User: The target is a voltage-gated potassium channel from Thalassobacillus, possibly just one domain of it: MENHHIIIGWNKCSKQLIQKIRDNGKKEGIILIDDSLKFIPDELPKDVSFIKGNAYNPDVLVKADIKHAKIVMITSDPAKREEEADHQSIMFTVAAKAANPNVRVITEILTRKQAENAKRVGASTIIQSSELLGGLMYNTLNYHSAQKNKI

The starting binder is a 125-residue nanobody: QVQLQESGGGLVQAGGSLRLSCAASGHTFSILMMGWFRQAPGKEREFVGAISRIGGTTSYADSVKDRFTISRDNAKNTVYLEMNNLKPEDTAVYYCAASRSIVDDGIEPEEVDYWGQGTQVTVSS

A model of the two together, with the target as the first chain:
């Protein structure tokens, strides 16, 4: 009996995420939920299933069998302004936790303001993607905080 | 890649029963929507029924409703078609079908990602 992964949103982030899951030999089923596409994306790997729908709709989550899902991974919609994207991701978090209170939810959040709200509604892990990217770019300056006597 | 192999077809008298099986190979069977189609000689391939990945939601063509039952066993990667009260009109090649698109109201032929080879069911008068 396999516990499957649910990924919300088709975008470059979720495409790379799916590739990485498979590159690491993970065989769990993956279900992609996306509301922006009419049909299954051509680039979606053949071992990934697709549901067109709004992940906020309980019927969509039932089709995805969220009660037996291992994890729900919510990516931000790159077509939305960041405030709208964060509102949507928070509502997806609420819907997932309402449908399965025990499911682990990873939620991408773009603004610091909404990260606490995602936590309050039950996100197990919050990925503040803009903050992480900024931190990574900063670190390419050869950050040497542990080396301050060398300056 | 998923490969589908049907079995259980054969000759049966009208009013009789058959059980078809479709074994799937490859990974991720449990995330696929599974179904059955049939094609009588000289006719189009037609939808028979489908079952959701969780096994709780089924849909059937009107012509087979209440006589046919679809079930699935995800541990065995197998979908079944239990056919009861068979009629000569049910004579066809029966095809197992799998779709990565999960929908509520059956599978359109265009949505099928994987087809089985087919198994002949013949219902005699």
């Amino acid at each position: 009996m396999e516990n499957h992964h649910i990924i919300i949103g088709w975008n470059k982030c979720s495409k790379q995420l799916i590739q990485k899951i498979r590159d690491n030999g993970k065989k769990e089923g993956i279900i992609l939920i996306d509301d922006s596409l009419k049909f299954i994306p051509d680039e979606l790997p053949k071992d990934v299933s697709f549901i067109k729908g709004n992940a906020y709709n309980p019927d969509v989550l039932v089709k995805a069998d969220i009660k037996h899902a291992k994890i729900v991974m919510i990516t931000s919609d790159p077509a939305k302004r960041e405030e709208e994207a964060d509102h949507q991701s928070i509502m997806f978090t609420v819907a997932a936790k309402a449908a399965n209170p025990n499911v682990r939810v990873i939620t991408e959040i773009l603004t610091r303001k909404q990260a606490e709200n995602a936590k309050r509604v039950g996100a197990s892990t919050i990925i503040q993607s803009s903050e992480l990217l900024g931190g990574l770019m900063y670190n390419t300056l050869n950050y040497h905080s542990a080396q301050k006597n060398k300056i | 890649q998923v490969q589908l192999q049907e079995s259980g077809g054969g000759l049966v008298q009208a009013g009789g029963s058959l059980r078809l099986s479709c074994a799937a190979s490859g990974h991720t069977f449990s995330i696929l929507m599974m179904g059955w189609f049939r094609q009588a000689p000289g006719k189009e391939r037609e939808f028979v029924g489908a079952i959701s990945r969780i096994g709780g939601t089924t849909s059937y063509a009107d012509s087979v409703k209440d006589r046919f039952t679809i079930s699935r066993d995800n541990a065995k990667n197998t979908v079944y078609l239990e056919m009861n009260n068979l009629k000569p009109e049910d004579t066809a090649v029966y095809y197992c079908a799998a779709s990565r698109s999960i929908v509520d109201d059956g599978i359109e032929p265009e949505e099928v990602d994987y087809w089985g080879q087919g198994t002949q069911v013949t219902v005699s008068s």

How does it sit on the target?

Advisor: It has no reliably predicted placement, so no contacts can be assigned to its three binding loops, CDR1, CDR2 and CDR3. All structures and outcomes here are computed, and none comes from an experiment. Residues are numbered sequentially along each chain, without an antibody numbering scheme.

User: Each round mutates the incumbent, the best binder so far. What does Leu32Tyr+Ile54His do?

Advisor: It is disfavored by the calculation. Aliphatic side chains in CDR1 and CDR2 give way to aromatic rings that can hydrogen bond, but the nanobody still has no dependable position.

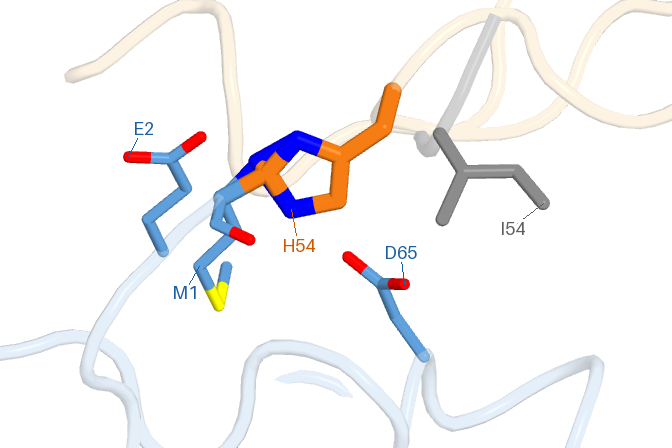
Ile54His near target Met1, Glu2 and Asp65, with the old side chain gray, the new one orange and target residues blue. The close-ups each come from a single predicted structure, whose polar contacts are dashed; some don't hold up in repeat predictions, and the text doesn't count them.

User: What about Arg100Lys+Ile102Val, both in CDR3?

Advisor: The pair is predicted to be harmful. Lysine keeps the charge with fewer hydrogen-bond donors, and valine is one carbon smaller than isoleucine. With the pose unresolved, contacts cannot explain the loss.

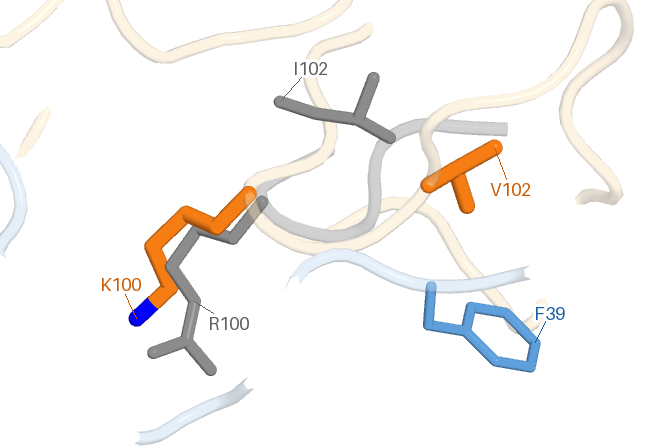
Arg100Lys+Ile102Val near target Phe39, with the old binder overlaid on the new pose.

User: And Arg100Pro+Tyr114His?

Advisor: This is computed to be unfavorable. Proline removes a charge and a backbone NH from CDR3, while histidine puts a smaller ring at the loop's end. Placement remains uncertain.

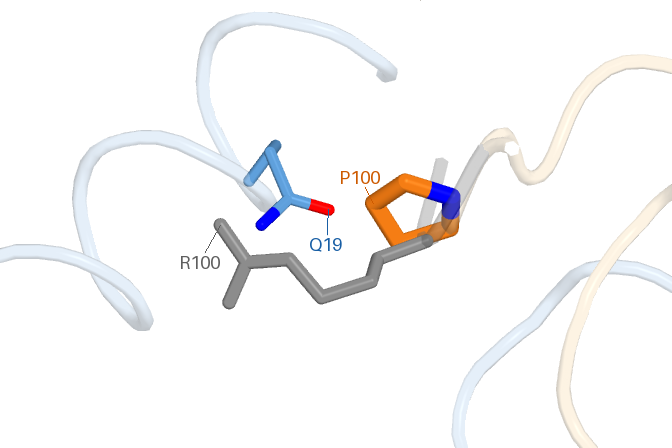
Arg100Pro near target Gln19, with the old binder overlaid on the new pose.

User: How does Thr28Asn+Arg100Ile fare?

Advisor: The calculation disfavors it. CDR1 gains an amide and CDR3 trades a long cation for a branched hydrophobe, without a clear binding site emerging.

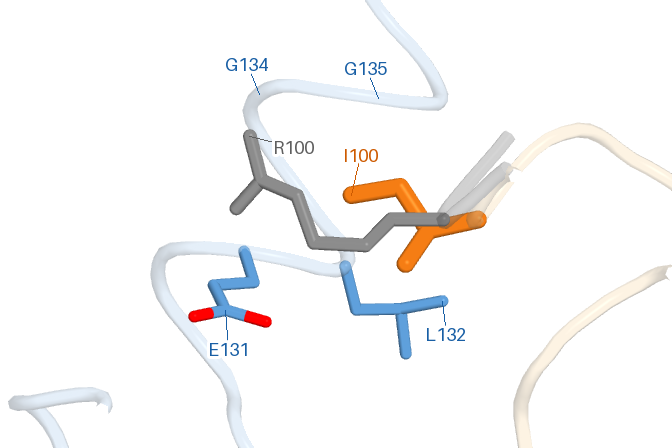
Arg100Ile near target Glu131, Leu132, Gly134 and Gly135, with the old binder overlaid.

User: What happens with Ser30Ala+Asp104Gln?

Advisor: These mutations are predicted to be harmful together. They remove a hydroxyl from CDR1 and a negative charge from CDR3, and the model still cannot place the binder reliably.

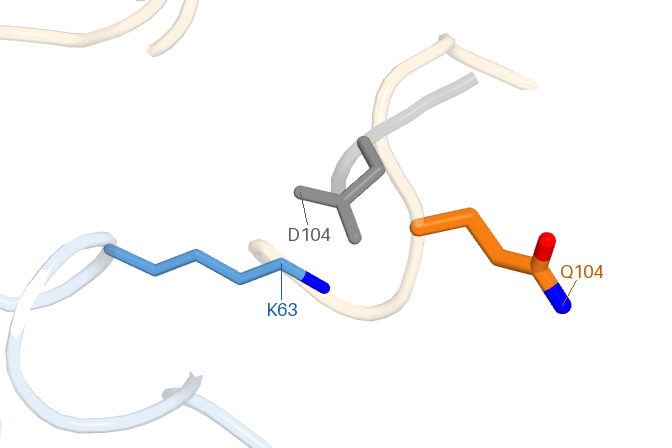
Asp104Gln beside target Lys63.

User: And Arg100Tyr+Asp104Ser?

Advisor: That combination is computed to be unfavorable. CDR3 exchanges two opposite charges for an aromatic ring and a small hydroxyl group. There is no trustworthy interface to interpret.

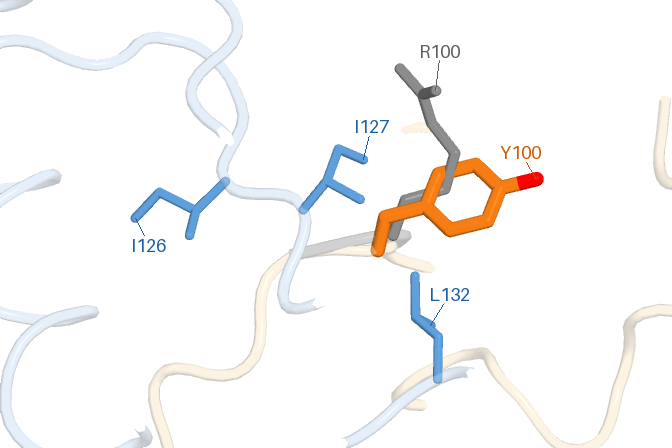
Arg100Tyr near target Ile126, Ile127 and Leu132, with the old binder overlaid.

User: What does Arg100Glu+Ser101Asn do?

Advisor: It is disfavored by the calculation. Reversing the charge and adding an amide beside it makes an already acidic CDR3 more negative, but without a settled pose that explanation cannot be checked.

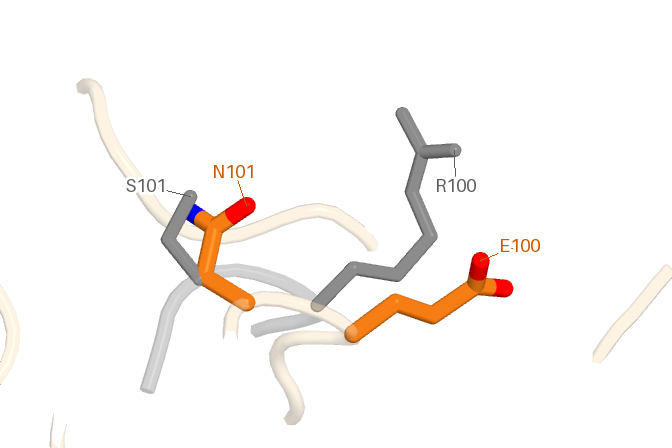
Arg100Glu+Ser101Asn with the old binder overlaid and no target residue close enough to draw.

User: How about Ile31Tyr+Arg100Ser?

Advisor: The prediction is that it is harmful. CDR1 gains bulk and CDR3 loses a long charged side chain, while the binder's orientation stays in doubt.

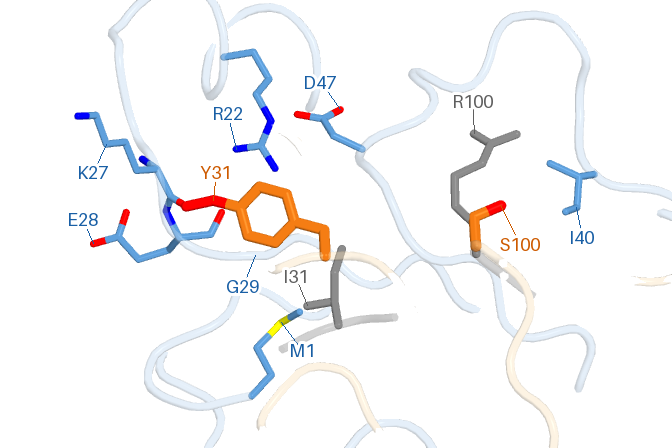
Ile31Tyr+Arg100Ser with target Met1, Arg22, Lys27, Glu28, Gly29, Ile40 and Asp47.

User: And Leu32Tyr+Ile54Arg?

Advisor: This round is computed to be unfavorable. The CDR1 tyrosine now comes with a cation in CDR2, and again no firm pose appears. Both pairs containing Tyr32 also change binder position 54, so their effects cannot be separated.

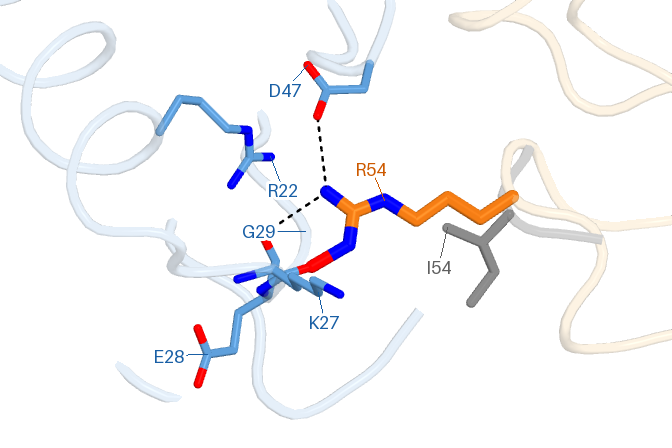
Ile54Arg near target Arg22, Lys27, Glu28, Gly29 and Asp47, with the old binder overlaid.

User: What comes of Asp104Gly+Tyr114Lys?

Advisor: The calculation disfavors the pair. CDR3 becomes more positive and probably more flexible, with no credible contacts to account for the result.

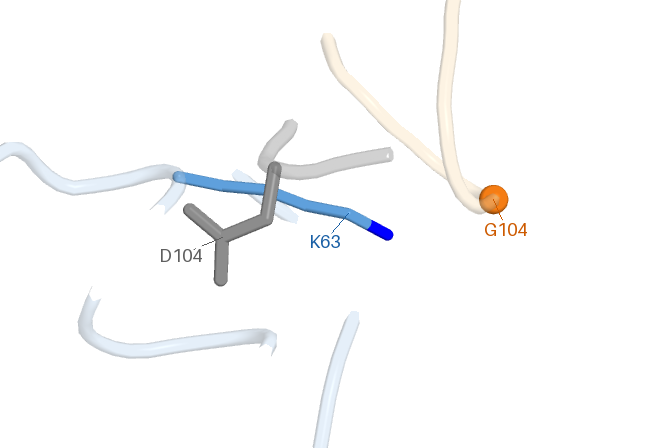
Asp104Gly near target Lys63, with the old binder overlaid.

User: What about Arg53Tyr+Arg100Gln?

Advisor: It is predicted to be harmful. CDR2 and CDR3 each lose a positive charge, and docking remains ambiguous. The starting design is still the incumbent, with none of the mutations so far carried forward.

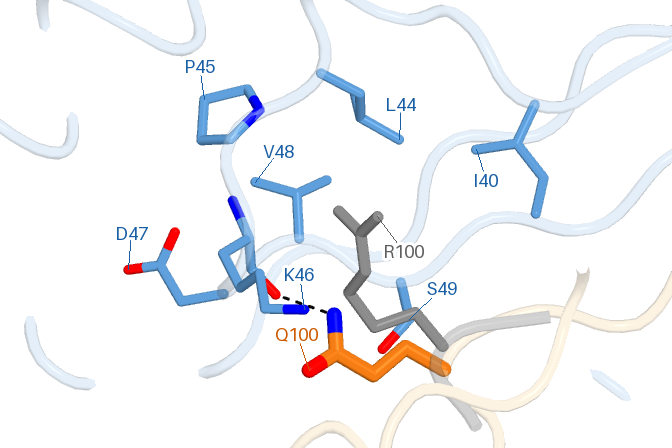
Arg100Gln with target Ile40, Leu44, Pro45, Lys46, Asp47, Val48 and Ser49.

User: How does Ser30Ile+Ser101Tyr fare?

Advisor: It is strongly favored by the calculation and becomes the incumbent. The binder now has a defined pose. Its Ile30, in CDR1, lies against Asp47 in a target loop, and its Tyr101, in CDR3, rests on Phe50 in the adjoining target strand.

Replacing two serines with larger, more hydrophobic side chains plausibly supplies enough buried surface to select one orientation. Because they arrive together, neither can take the credit alone.

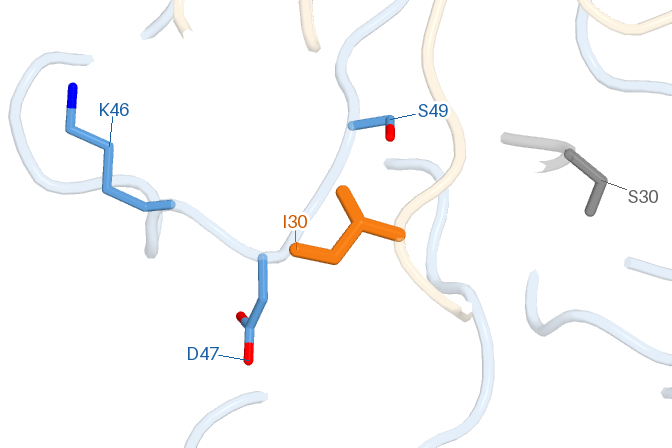
Ser30Ile near target Lys46, Asp47 and Ser49, with the old binder overlaid.

User: What does Ile30Leu+Ile31Val do to that binder?

Advisor: It is computed to be highly unfavorable, so both isoleucines stay. Binder Leu30 leaves target Asp47 and only grazes target Glu2. Binder Ile31 lies against the target's His4, Gly29 and Ile31; valine there loses His4 and picks up Ser49, while keeping its backbone hydrogen bond to that serine.

Binder Thr28 moves onto target Asp47, but binder Phe29 loses target Lys27 and Glu28, and binder Arg100 loses a hydrogen bond to the backbone of target Val48. Both mutations preserve hydrophobicity, which suggests that branching and length matter here and that disturbing CDR1 can unsettle CDR3.

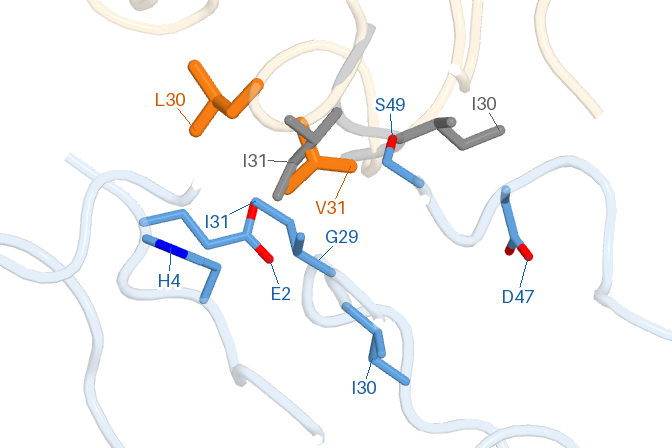
Ile30Leu+Ile31Val with target Glu2, His4, Gly29, Ile30, Ile31, Asp47 and Ser49.

User: And Ser52Val+Ile107Leu?

Advisor: This pair is predicted to be helpful and is carried forward. In CDR2, binder Ser52 has no persistent contact, whereas Val52 leans on Lys63 in a target helix, plausibly against the hydrocarbon part of the lysine. Position 107, in CDR3, has no lasting target contact with either side chain.

The pose also shifts. Binder Phe29 trades target Lys27 and Glu28 for Gly29, and binder Ile31 loses target His4. Target Ser49 gains a hydrogen bond from the backbone of binder Ile30 and a contact with binder Leu32. Valine offers the more direct explanation, but Leu107 could contribute by shaping its loop.

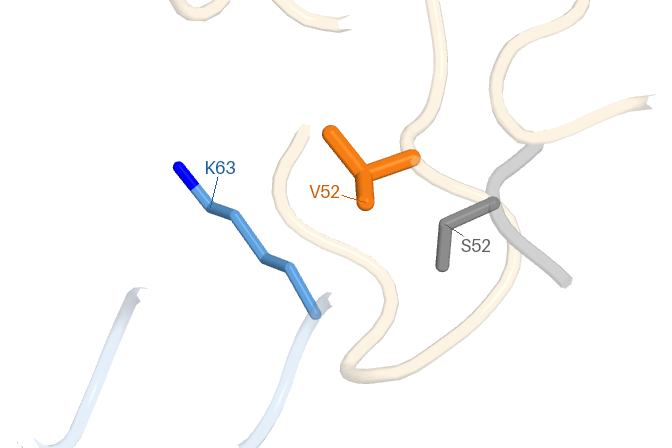
Ser52Val beside target Lys63.

User: What happens with Ile54Leu+Gly55Tyr in CDR2?

Advisor: The calculation strongly disfavors it, and the incumbent stands. Binder Ile54 sits against target Val62, Lys63 and Asp65, but Leu54 leaves all of them for target Met1. Binder Gly55 only brushes target Val62, while Tyr55 presses against it.

That added contact apparently does not compensate for leaving the end of the helix. The ring may crowd its neighbor, or the turn may need glycine's backbone freedom, though leucine's shape could also be responsible.

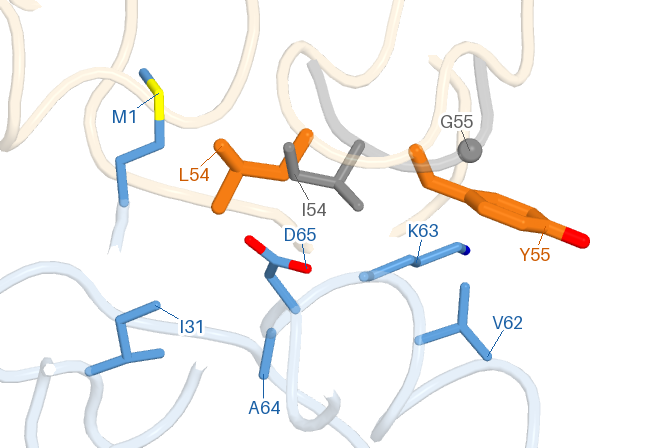
Ile54Leu+Gly55Tyr with target Met1, Ile31, Val62, Lys63, Ala64 and Asp65.

User: How about Ile54Ser+Tyr101Ser?

Advisor: It is computed to be favorable, making a new incumbent. Binder Ser54 keeps isoleucine's contacts with target Lys63 and Asp65 and now hydrogen bonds to the backbone of target Val62. A small hydroxyl plausibly suits the end of a helix, where backbone carbonyls often lack partners.

Binder position 101 returns to its original serine and still touches target Ile40 and Phe50, so the ring is dispensable in this background. CDR1 adjusts too: binder Phe29 moves from target Gly29 to Asp47, and binder Ile30 moves from Asp47 to target Met1 and His4. The gain belongs to the pair.

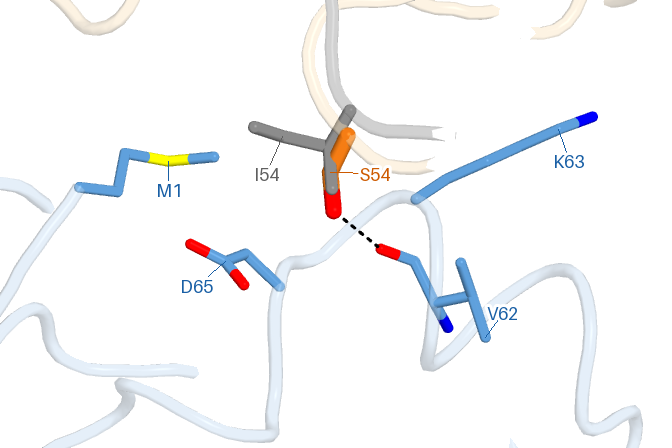
Ile54Ser with target Met1, Val62, Lys63 and Asp65.

User: And Ser101Arg+Ile102Thr?

Advisor: This is predicted to be very harmful and is not kept. Binder Arg101 touches target Ile40 and Phe50 just as serine does. Binder Thr102 retains the backbone-to-backbone hydrogen bonds with target Phe50 and Lys52, but loses isoleucine's packing against target Ile51 and Lys63. Binder Ile30 also loses target Met1.

The likely lesson is that backbone pairing needs hydrophobic cover, which the shorter, polar threonine supplies poorly. Arginine's charge beside nonpolar residues could also be costly; bulk alone is a weak explanation, since tyrosine fits there earlier.

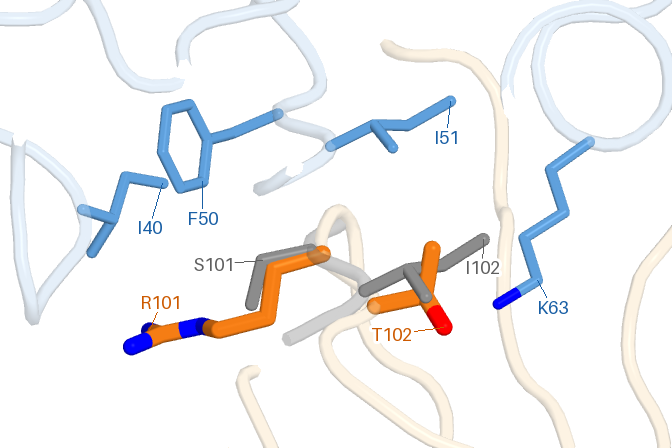
Ser101Arg+Ile102Thr with target Ile40, Phe50, Ile51 and Lys63.

User: Which design is best overall?

Advisor: It carries Ser30Ile+Ser52Val+Ile54Ser+Ile107Leu and is strongly favored over the start, with a confidently predicted interface. Its sequence is: QVQLQESGGGLVQAGGSLRLSCAASGHTFIILMMGWFRQAPGKEREFVGAIVRSGGTTSYADSVKDRFTISRDNAKNTVYLEMNNLKPEDTAVYYCAASRSIVDDGLEPEEVDYWGQGTQVTVSS

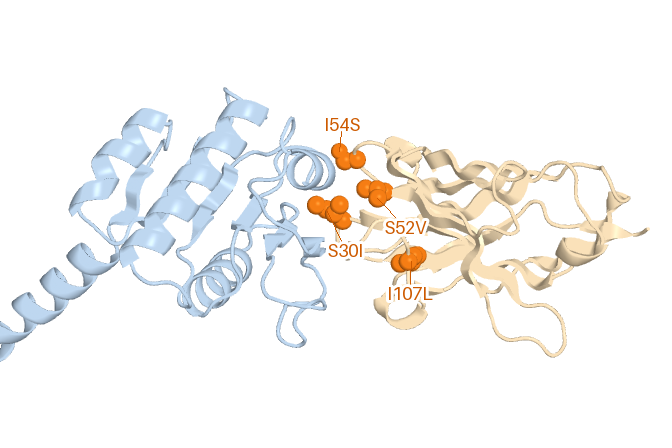
The final complex, with the target pale blue, the binder pale orange and side chains that differ from the start as orange spheres.

User: What does this target want from a binder?

Advisor: The predictions favor a CDR3 that pairs with the target strand from Ser49 to Lys52. Binder Arg100 bonds backbone to backbone with target Phe50, donates side-chain hydrogen bonds to the backbones of Pro45 and Val48, and lies against Ile40, Lys46 and Ser49. Every replacement tried there is disfavored, though always with a second mutation and without a reliable pose. Serine suffices at binder position 101, while position 102 appears to need a hydrophobe such as isoleucine to cover target Ile51 and Lys63.

In CDR1, the favored arrangement is hydrophobic. Binder Ile30 fits against the target's Met1, His4, Gly29 and Ile31, with its backbone bonded to Ser49. Binder Phe29 covers target Asp47, and binder Leu32 covers target Ser49 and Ile51.

Around target Lys63, the predictions favor mixed chemistry: a compact hydrophobe at binder position 52, a small hydroxyl at 54 to reach the target Val62 backbone, and binder Asp105 for a salt bridge. Binder Arg53 adds a contact with target Met1.

On the evidence of paired mutations, the predictions advise against reshaping the binder's isoleucines at 30 and 31, crowding the CDR2 turn at 54 and 55, and combining a charge at 101 with a polar side chain at 102.